# A nanobody against a THAP-type domain-containing protein from Macrostomum lignano

Target sequence: MTASRRQCAAYGCQNYTNKCPAQTRFHRFPENRERCEDWARRIFRSDLLGKKNEARWKNAVVCSHHFPDSMYVCPDQRHEPGVRLMPTAYPTLQLYKETAEPYRCS

Starting nanobody, numbered sequentially along the chain: EVQLQASGGGLVQPGGSLRLSCAASGITGKIYFESWYRQAPGKQREVVATIFSDGTTYYQDSVEGRFTISRDMAKNTVYLQMNSLKPEDTAVYFCNAAVSSYYLTDYWGQGTQVTVSS

Predicted complex (target, then binder):
């Protein structure tokens, strides 16, 4: 059994491991449970939260488009196969679509 | 500047209730989600409840059914209604907002102490 294609878990992202822009990389959820919960919140996937859903984390991936250069060990080579995220990395880019809203300043 | 002002903590007997408030000001992006965290002495900070911008919510198992997170959009304030309080809920509670502009950025309020003791 070969690994099946996987969609980037970030809400609304249409990148798949077998159908994505060139140089796109996919990163698994981290090992640490609290970091996994943090990633799930940040990618707007409340359906991945809670003990009953934690089994889904082992197969979840987030594509490289959601991480800035600062989250990579070697940013200059972030598009290379096997490139690694920093041990503390989390997704911050191109997450759940923004909507235009009036803002208040204090 | 983005500021989160947490309030509503206090001393309460077991079975009692408290409502925490977290008022946000200075927001220049979209609030993606807001969370309440707590930290008891000698323990790691843990998430208690999250409310997402679409209104969906998540609760830690130990508080589900007792705590309710809600949001007043007109006041830019998030609440944590804590009912049926237990001594194990004793902690400093912190509010957090994740705000999207160019990057998803966390902002934190100061802690408010909740003590459940007879």
């Amino acid at each position: 059994m070969t690994a099946s294609r996987r969609q980037c878990a970030a809400y609304g992202c249409q990148n798949y491991t077998n159908k994505c822009p060139a140089q796109t990389r996919f990163h698994r959820f981290p090992e640490n449970r609290e970091r996994c919960e943090d990633w799930a919140r940040r990618i707007f996937r409340s359906d991945l939260l809670g003990k009953k859903n934690e089994a889904r984390w082992k197969n979840a991936v987030v594509c490289s488009h959601h991480f800035p250069d600062s989250m990579y060990v070697c940013p200059d080579q972030r598009h290379e196969p096997g490139v690694r995220l920093m041990p503390t990395a989390y997704p911050t880019l191109q997450l759940y679509k923004e909507t235009a809203e009036p803002y208040r300043c204090s | 500047e983005v500021q989160l002002q947490a309030s509503g903590g206090g001393l309460v007997q077991p079975g009692g209730s408290l409502r925490l408030s977290c008022a946000a000001s200075g927001i220049t992006g979209k609030i993606y989600f807001e969370s309440w965290y707590r930290q008891a002495p000698g323990k790691q900070r843990e998430v208690v409840a999250t409310i997402f911008s679409d209104g969906t919510t998540y609760y830690q198992d130990s508080v589900e059914g007792r705590f309710t997170i809600s949001r007043d959009m007109a006041k830019n304030t998030v609440y944590l209604q804590m009912n049926s309080l237990k001594p194990e809920d004793t902690a400093v509670y912190f509010c957090n907002a994740a705000v999207s502009s160019y990057y998803l950025t966390d902002y934190w309020g100061q802690g408010t102490q909740v003590t459940v003791s007879s």

All structures and effects on binding described here are computed predictions, not measurements.

## Y103E

Here Y103E is examined, and it enhances predicted binding. In the binder's CDR3, Tyr103 lies against the target's loop residues Pro68 and Leu93. Glutamate gives up Pro68 but keeps Leu93, and both touches and hydrogen-bonds to Thr92. That polar partner probably repays the loss of the ring. This variant becomes the running best.

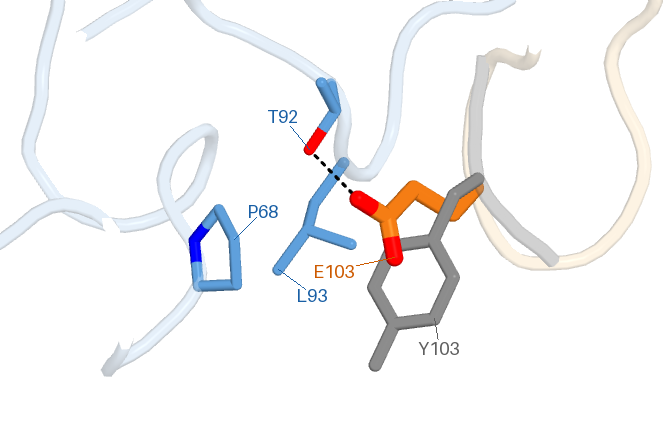
Y103E beside target Pro68, Thr92 and Leu93, with the old side chain gray, the new one orange and target residues blue. Only one of the repeated predictions is pictured each time, with dashes for its possible hydrogen bonds; the discussion ignores those that don't recur across predictions.

## T56M

It seems from the model that the T56M variant binds far less strongly than the running best. Thr56, in CDR2, only grazes the target's Ser46, yet with methionine no reliable complex is predicted. So faint a contact does not explain the loss. Threonine stays.

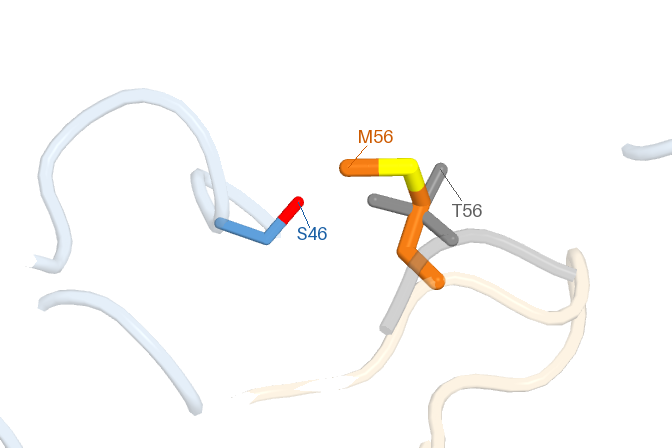
T56M with target Ser46.

## S100Q

Following S100Q, the binder is predicted to bind about as strongly as before. Serine and glutamine at this CDR3 position both just brush the target's Leu95, while the binder's Tyr32 loses its contact with target Lys97. The longer side chain finds no new partner, and the mutation is set aside.

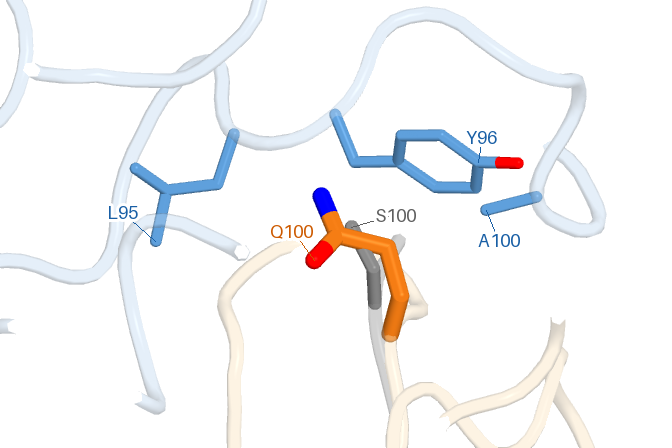
S100Q with target Leu95, Tyr96 and Ala100.

## F52A

The modelled grip of the F52A variant loosens sharply. Phe52, in CDR2, sits against the target's Arg41, Phe44, Ser46 and Leu49, a surface offering aromatic, aliphatic and cationic partners for a ring. A methyl group presumably cannot span it, and no convincing binding mode remains. Phenylalanine stays.

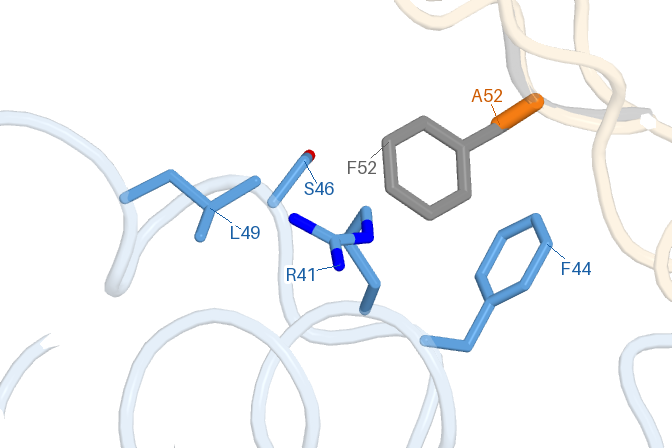
F52A laid onto the earlier design's pose, with target Arg41, Phe44, Ser46 and Leu49.

## D54V/L104R

Following D54V/L104R, the target is expected to be bound far worse than by the running best. Asp54, in CDR2, touches target Phe44 and forms a salt bridge with Lys97. Leu104, in CDR3, rests against target Arg42, Thr92 and Leu95, with a backbone-to-backbone hydrogen bond to Thr92.

Valine cannot make the salt bridge, and arginine would bring positive charge toward Arg42. Either could explain why the variant has no dependable placement. Neither is kept.

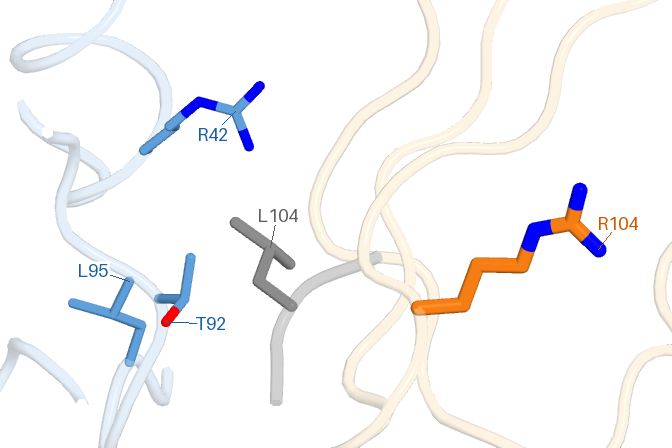
L104R laid onto the earlier design's pose, with target Arg42, Thr92 and Leu95.

## T50N/T56V

Computed scoring places T50N/T56V far below the running best, with no trustworthy complex. Thr50, in CDR2, leans on the target's helical Arg41, and Thr56 skims target Ser46. Asparagine changes the shape offered to the arginine, while valine removes the hydroxyl at 56. Their effects cannot be separated, and both threonines stay.

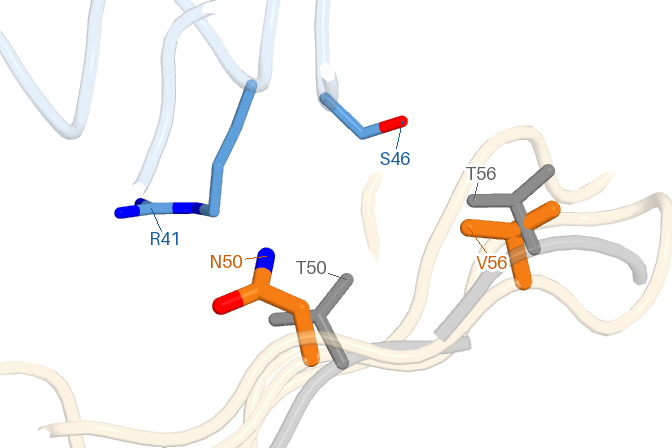
T50N/T56V with target Arg41 and Ser46.

## F52I

Here F52I is examined, and it greatly diminishes predicted binding. Isoleucine is hydrophobic, but it is branched and shorter than the ring that covers target Arg41, Phe44, Ser46 and Leu49. The model cannot place this variant with confidence, suggesting that hydrophobicity alone is insufficient. The mutation is dropped.

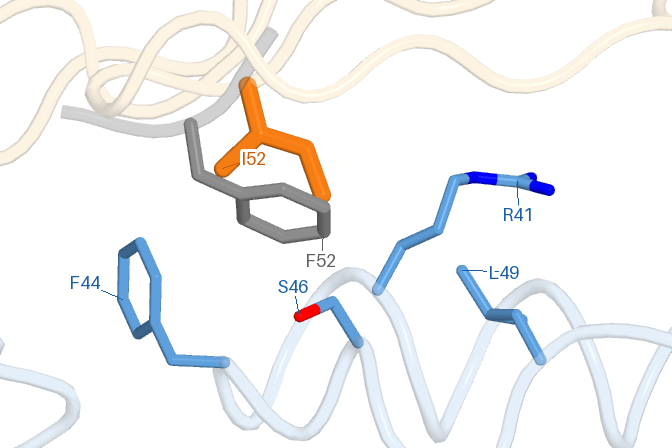
F52I with target Arg41, Phe44, Ser46 and Leu49.

## T56A

The T56A variant appears, by prediction, to bind far less strongly than the running best, and has no settled position on the target. Alanine fails as methionine did, so excess bulk cannot be the whole problem near target Ser46. Polarity may matter, perhaps for the shape of CDR2, though the contacts do not show this. Threonine stays.

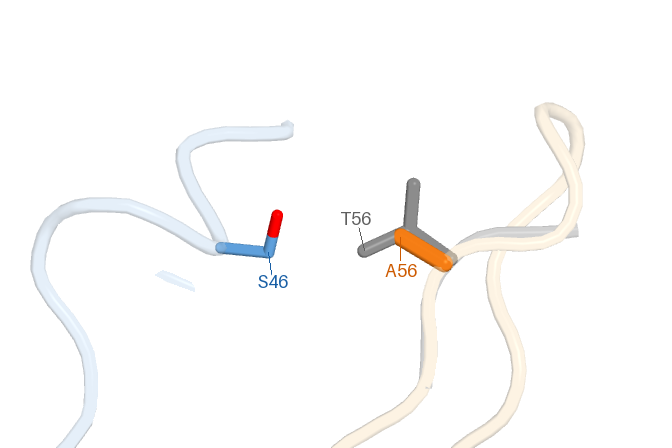
T56A laid onto the earlier design's pose, with target Ser46.

## T56N/S100Q

Following T56N/S100Q, the binder is predicted to bind more strongly. Asn56 grazes target Ser46 and Gln100 grazes target Leu95, as their predecessors did, and the binder's Tyr32 again leaves Lys97. These contacts do not account for the gain. S100Q alone was neutral, which points to Asn56 or to the combination. Both mutations enter the running best.

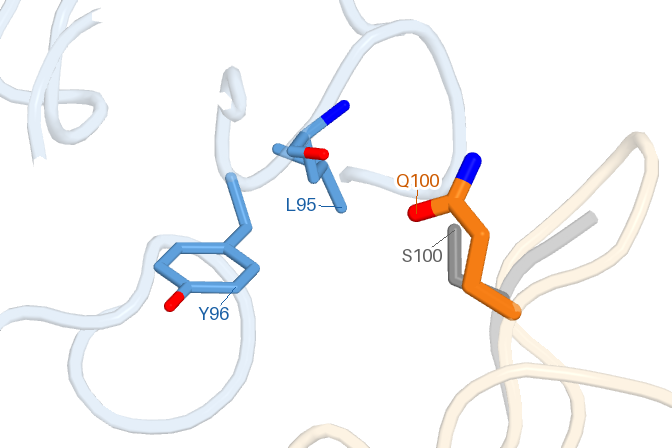
S100Q with target Leu95 and Tyr96.

## F52E/Q100M

The predicted grip of the F52E/Q100M variant loosens greatly, leaving no credible complex. Glutamate might seem a match for target Arg41, but it would put a charge where the ring meets Phe44 and Leu49. Earlier substitutions make position 52 the likelier cause, although methionine in place of the lightly engaged Gln100 may contribute. Neither is kept.

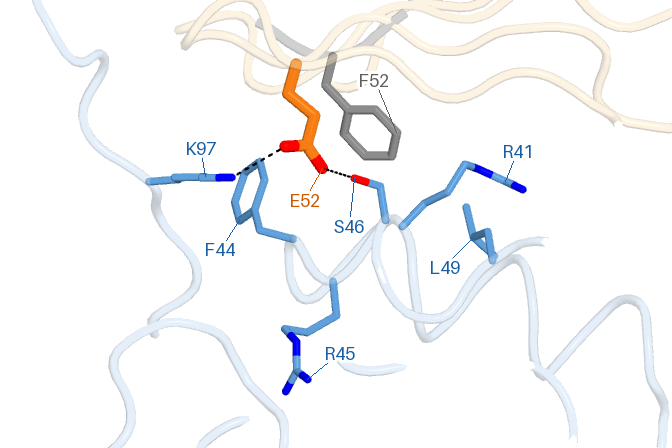
F52E with target Arg41, Phe44, Arg45, Ser46, Leu49 and Lys97.

## S53G

Following S53G, the target is expected to be bound worse than by the running best. Serine and glycine at this CDR2 position both make only glancing contact with target Phe44. The contacts offer no explanation, though glycine may loosen the backbone between the binder's Phe52 and Asp54. Serine stays.

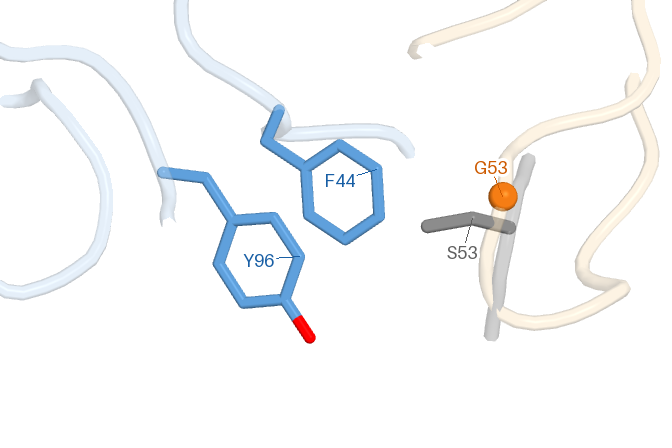
S53G with target Phe44 and Tyr96.

## Y102K/L104A

Computed scoring places Y102K/L104A below the running best. In CDR3, Lys102 merely brushes target Leu93, as the tyrosine did. Ala104 keeps the backbone hydrogen bond to target Thr92 but loses leucine's packing against Arg42, Thr92 and Leu95. That loss is the plausible cause, although the lysine's effect is not isolated. Both are discarded.

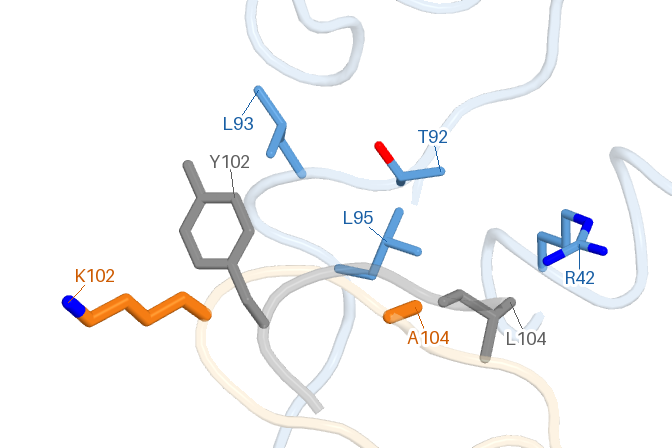
Y102K/L104A with target Arg42, Thr92, Leu93 and Leu95.

## F52L

Here F52L is examined, and it sharply diminishes modelled binding. Leucine loses target Arg41, Phe44 and Leu49 and hardly reaches Ser46. The binder's framework Glu46 also comes close to target Glu34, an unfavorable meeting of like charges. Again the broad, flat ring seems to be what the site needs, and Phe52 stays.

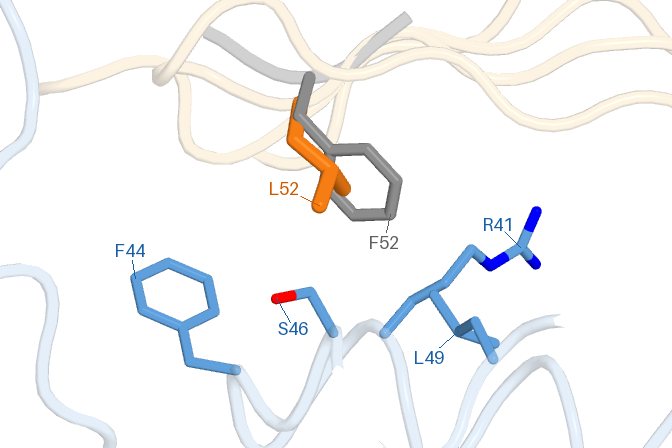
F52L with target Arg41, Phe44, Ser46 and Leu49.

## N56F

It seems from the prediction that the N56F variant binds far less strongly than the running best. Asparagine's light touch on target Ser46 gives way to a model with no reliable placement. Every nonpolar residue tried here accompanies a large loss, suggesting a need for a small polar side chain. Asn56 stays.

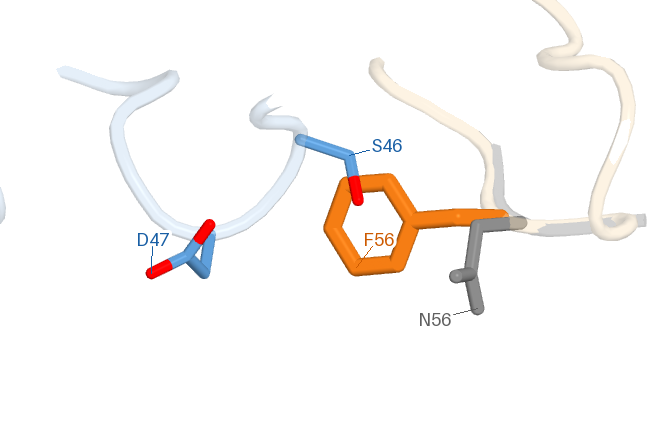
N56F laid onto the earlier design's pose, with target Ser46 and Asp47.

## D106H

Following D106H, the binder is predicted to bind much more weakly. Asp106, in CDR3, forms a salt bridge with the target's helical Arg42. Histidine has no negative charge to offer, and no convincing complex forms, so this charge pair is probably an anchor. Aspartate stays.

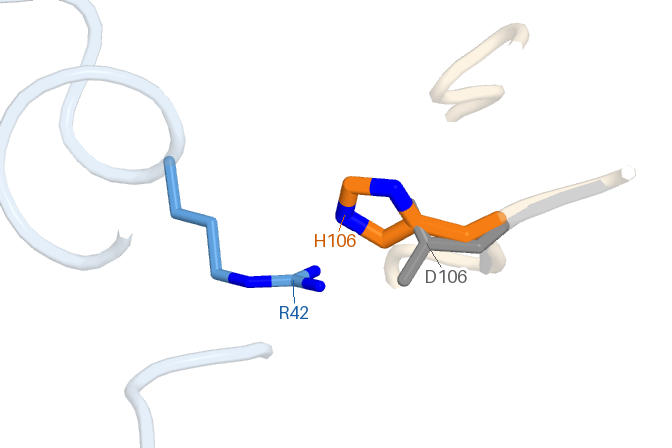
D106H laid onto the earlier design's pose, with target Arg42.

## L104G

The computed grip of the L104G variant loosens drastically, and its placement becomes uncertain. Glycine removes the side chain lying against target Arg42, Thr92 and Leu95. It may also make the backbone too mobile to hold the hydrogen bond to Thr92, which alanine preserved. Leucine stays.

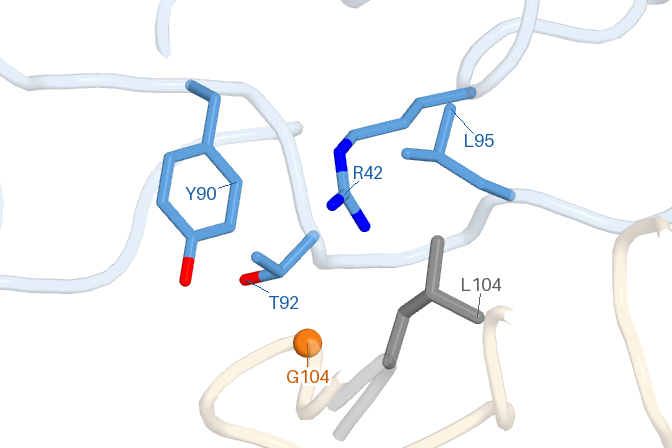
L104G with target Arg42, Tyr90, Thr92 and Leu95.

## L104E

Following L104E, the target is expected to be bound far worse than by the running best. Although target Arg42 is nearby, glutamate yields no dependable complex. Leucine probably serves as a nonpolar filler between that arginine and the target's loop, where a carboxylate would be costly to bury. The mutation is dropped.

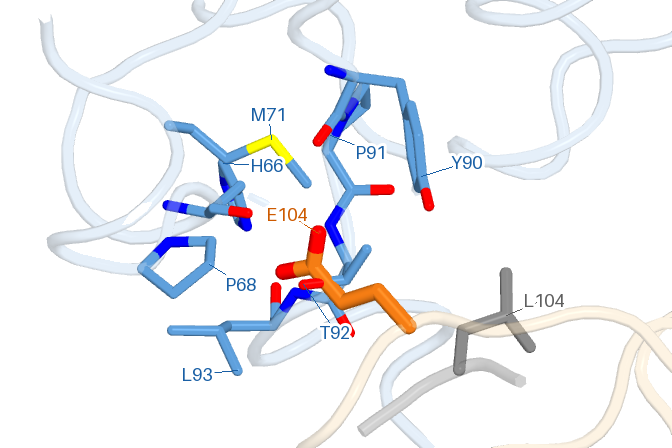
L104E laid onto the earlier design's pose, with target His66, Pro68, Met71, Tyr90, Pro91, Thr92 and Leu93.

## Y32S

Computed scoring places Y32S above the running best. Tyr32, in CDR1, lies against target Leu95 and Tyr96 and hydrogen-bonds to their backbone. Serine gives all of this up and only skims target Phe44. The contacts do not explain the gain, though a smaller residue may let neighboring loops settle better. This variant becomes the running best.

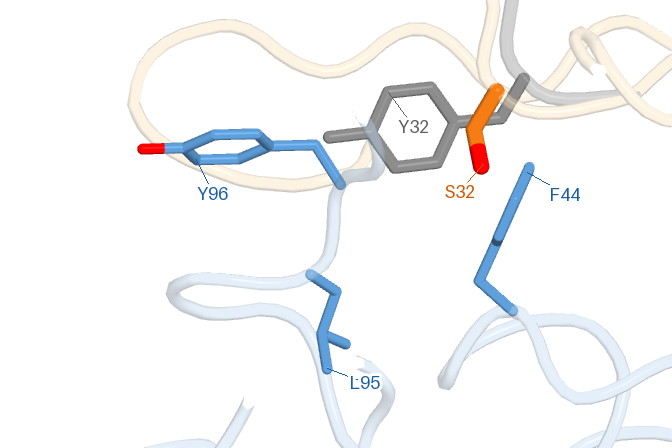
Y32S with target Phe44, Leu95 and Tyr96.

## T50I

Here T50I is examined, and it diminishes predicted binding. Isoleucine still touches target Arg41, but the binder shifts. Its Ser32 and Phe33 now rest on target Phe44, and its Ser35 hydrogen-bonds to Arg41. In exchange, its Phe52 leaves Leu49, Asp54 leaves Phe44, and Tyr58 loses a hydrogen bond to target Glu37. The extra bulk apparently pushes CDR2 out of its preferred fit, and threonine stays.

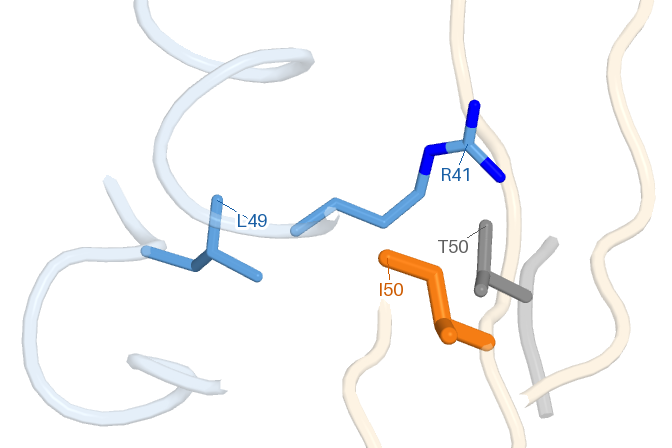
T50I with target Arg41 and Leu49.

## The resulting design

The overall best carries Y32S/T56N/S100Q/Y103E. It is predicted to bind far better than the starting nanobody, with a confidently modelled interface.

Final sequence: EVQLQASGGGLVQPGGSLRLSCAASGITGKISFESWYRQAPGKQREVVATIFSDGNTYYQDSVEGRFTISRDMAKNTVYLQMNSLKPEDTAVYFCNAAVQSYELTDYWGQGTQVTVSS

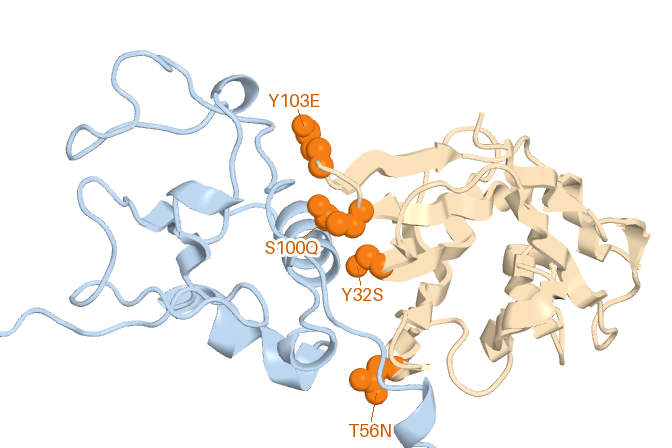
The final complex, with the target pale blue, the binder pale orange and side chains that differ from the start as orange spheres.

## What this target wants from a binder

The predictions favor a binder built around the target's Arg41 and Arg42. The binder's Phe33 lies against both, and Thr50 against Arg41. Phe52 covers Arg41, Phe44, Ser46 and Leu49, and none of the replacements tried stands in for its ring.

In CDR3, the models favor leucine at 104, against target Arg42 and Thr92 with its backbone bonded to Thr92, and aspartate at 106 to pair with Arg42. Glutamate at 103 adds a hydrogen bond to Thr92.

Around this core, the binder's Asp54 and Asp61 pair with target Lys97 and Lys51, its Tyr58 hydrogen-bonds to Glu37 while touching Leu49 and Gly50, and its Gln100 rests on Tyr96. These contacts are modelled, but their individual worth is not established. Small polar residues are favored at binder positions 32, 53 and 56, despite making little contact.

The predictions argue against losing the ring at 52 or the charge at 106, shrinking or charging 104, and putting isoleucine at 50, glycine at 53 or a nonpolar residue at 56. A nearby target arginine is not reason enough to add an acid: glutamate is disfavored where the binder needs nonpolar packing.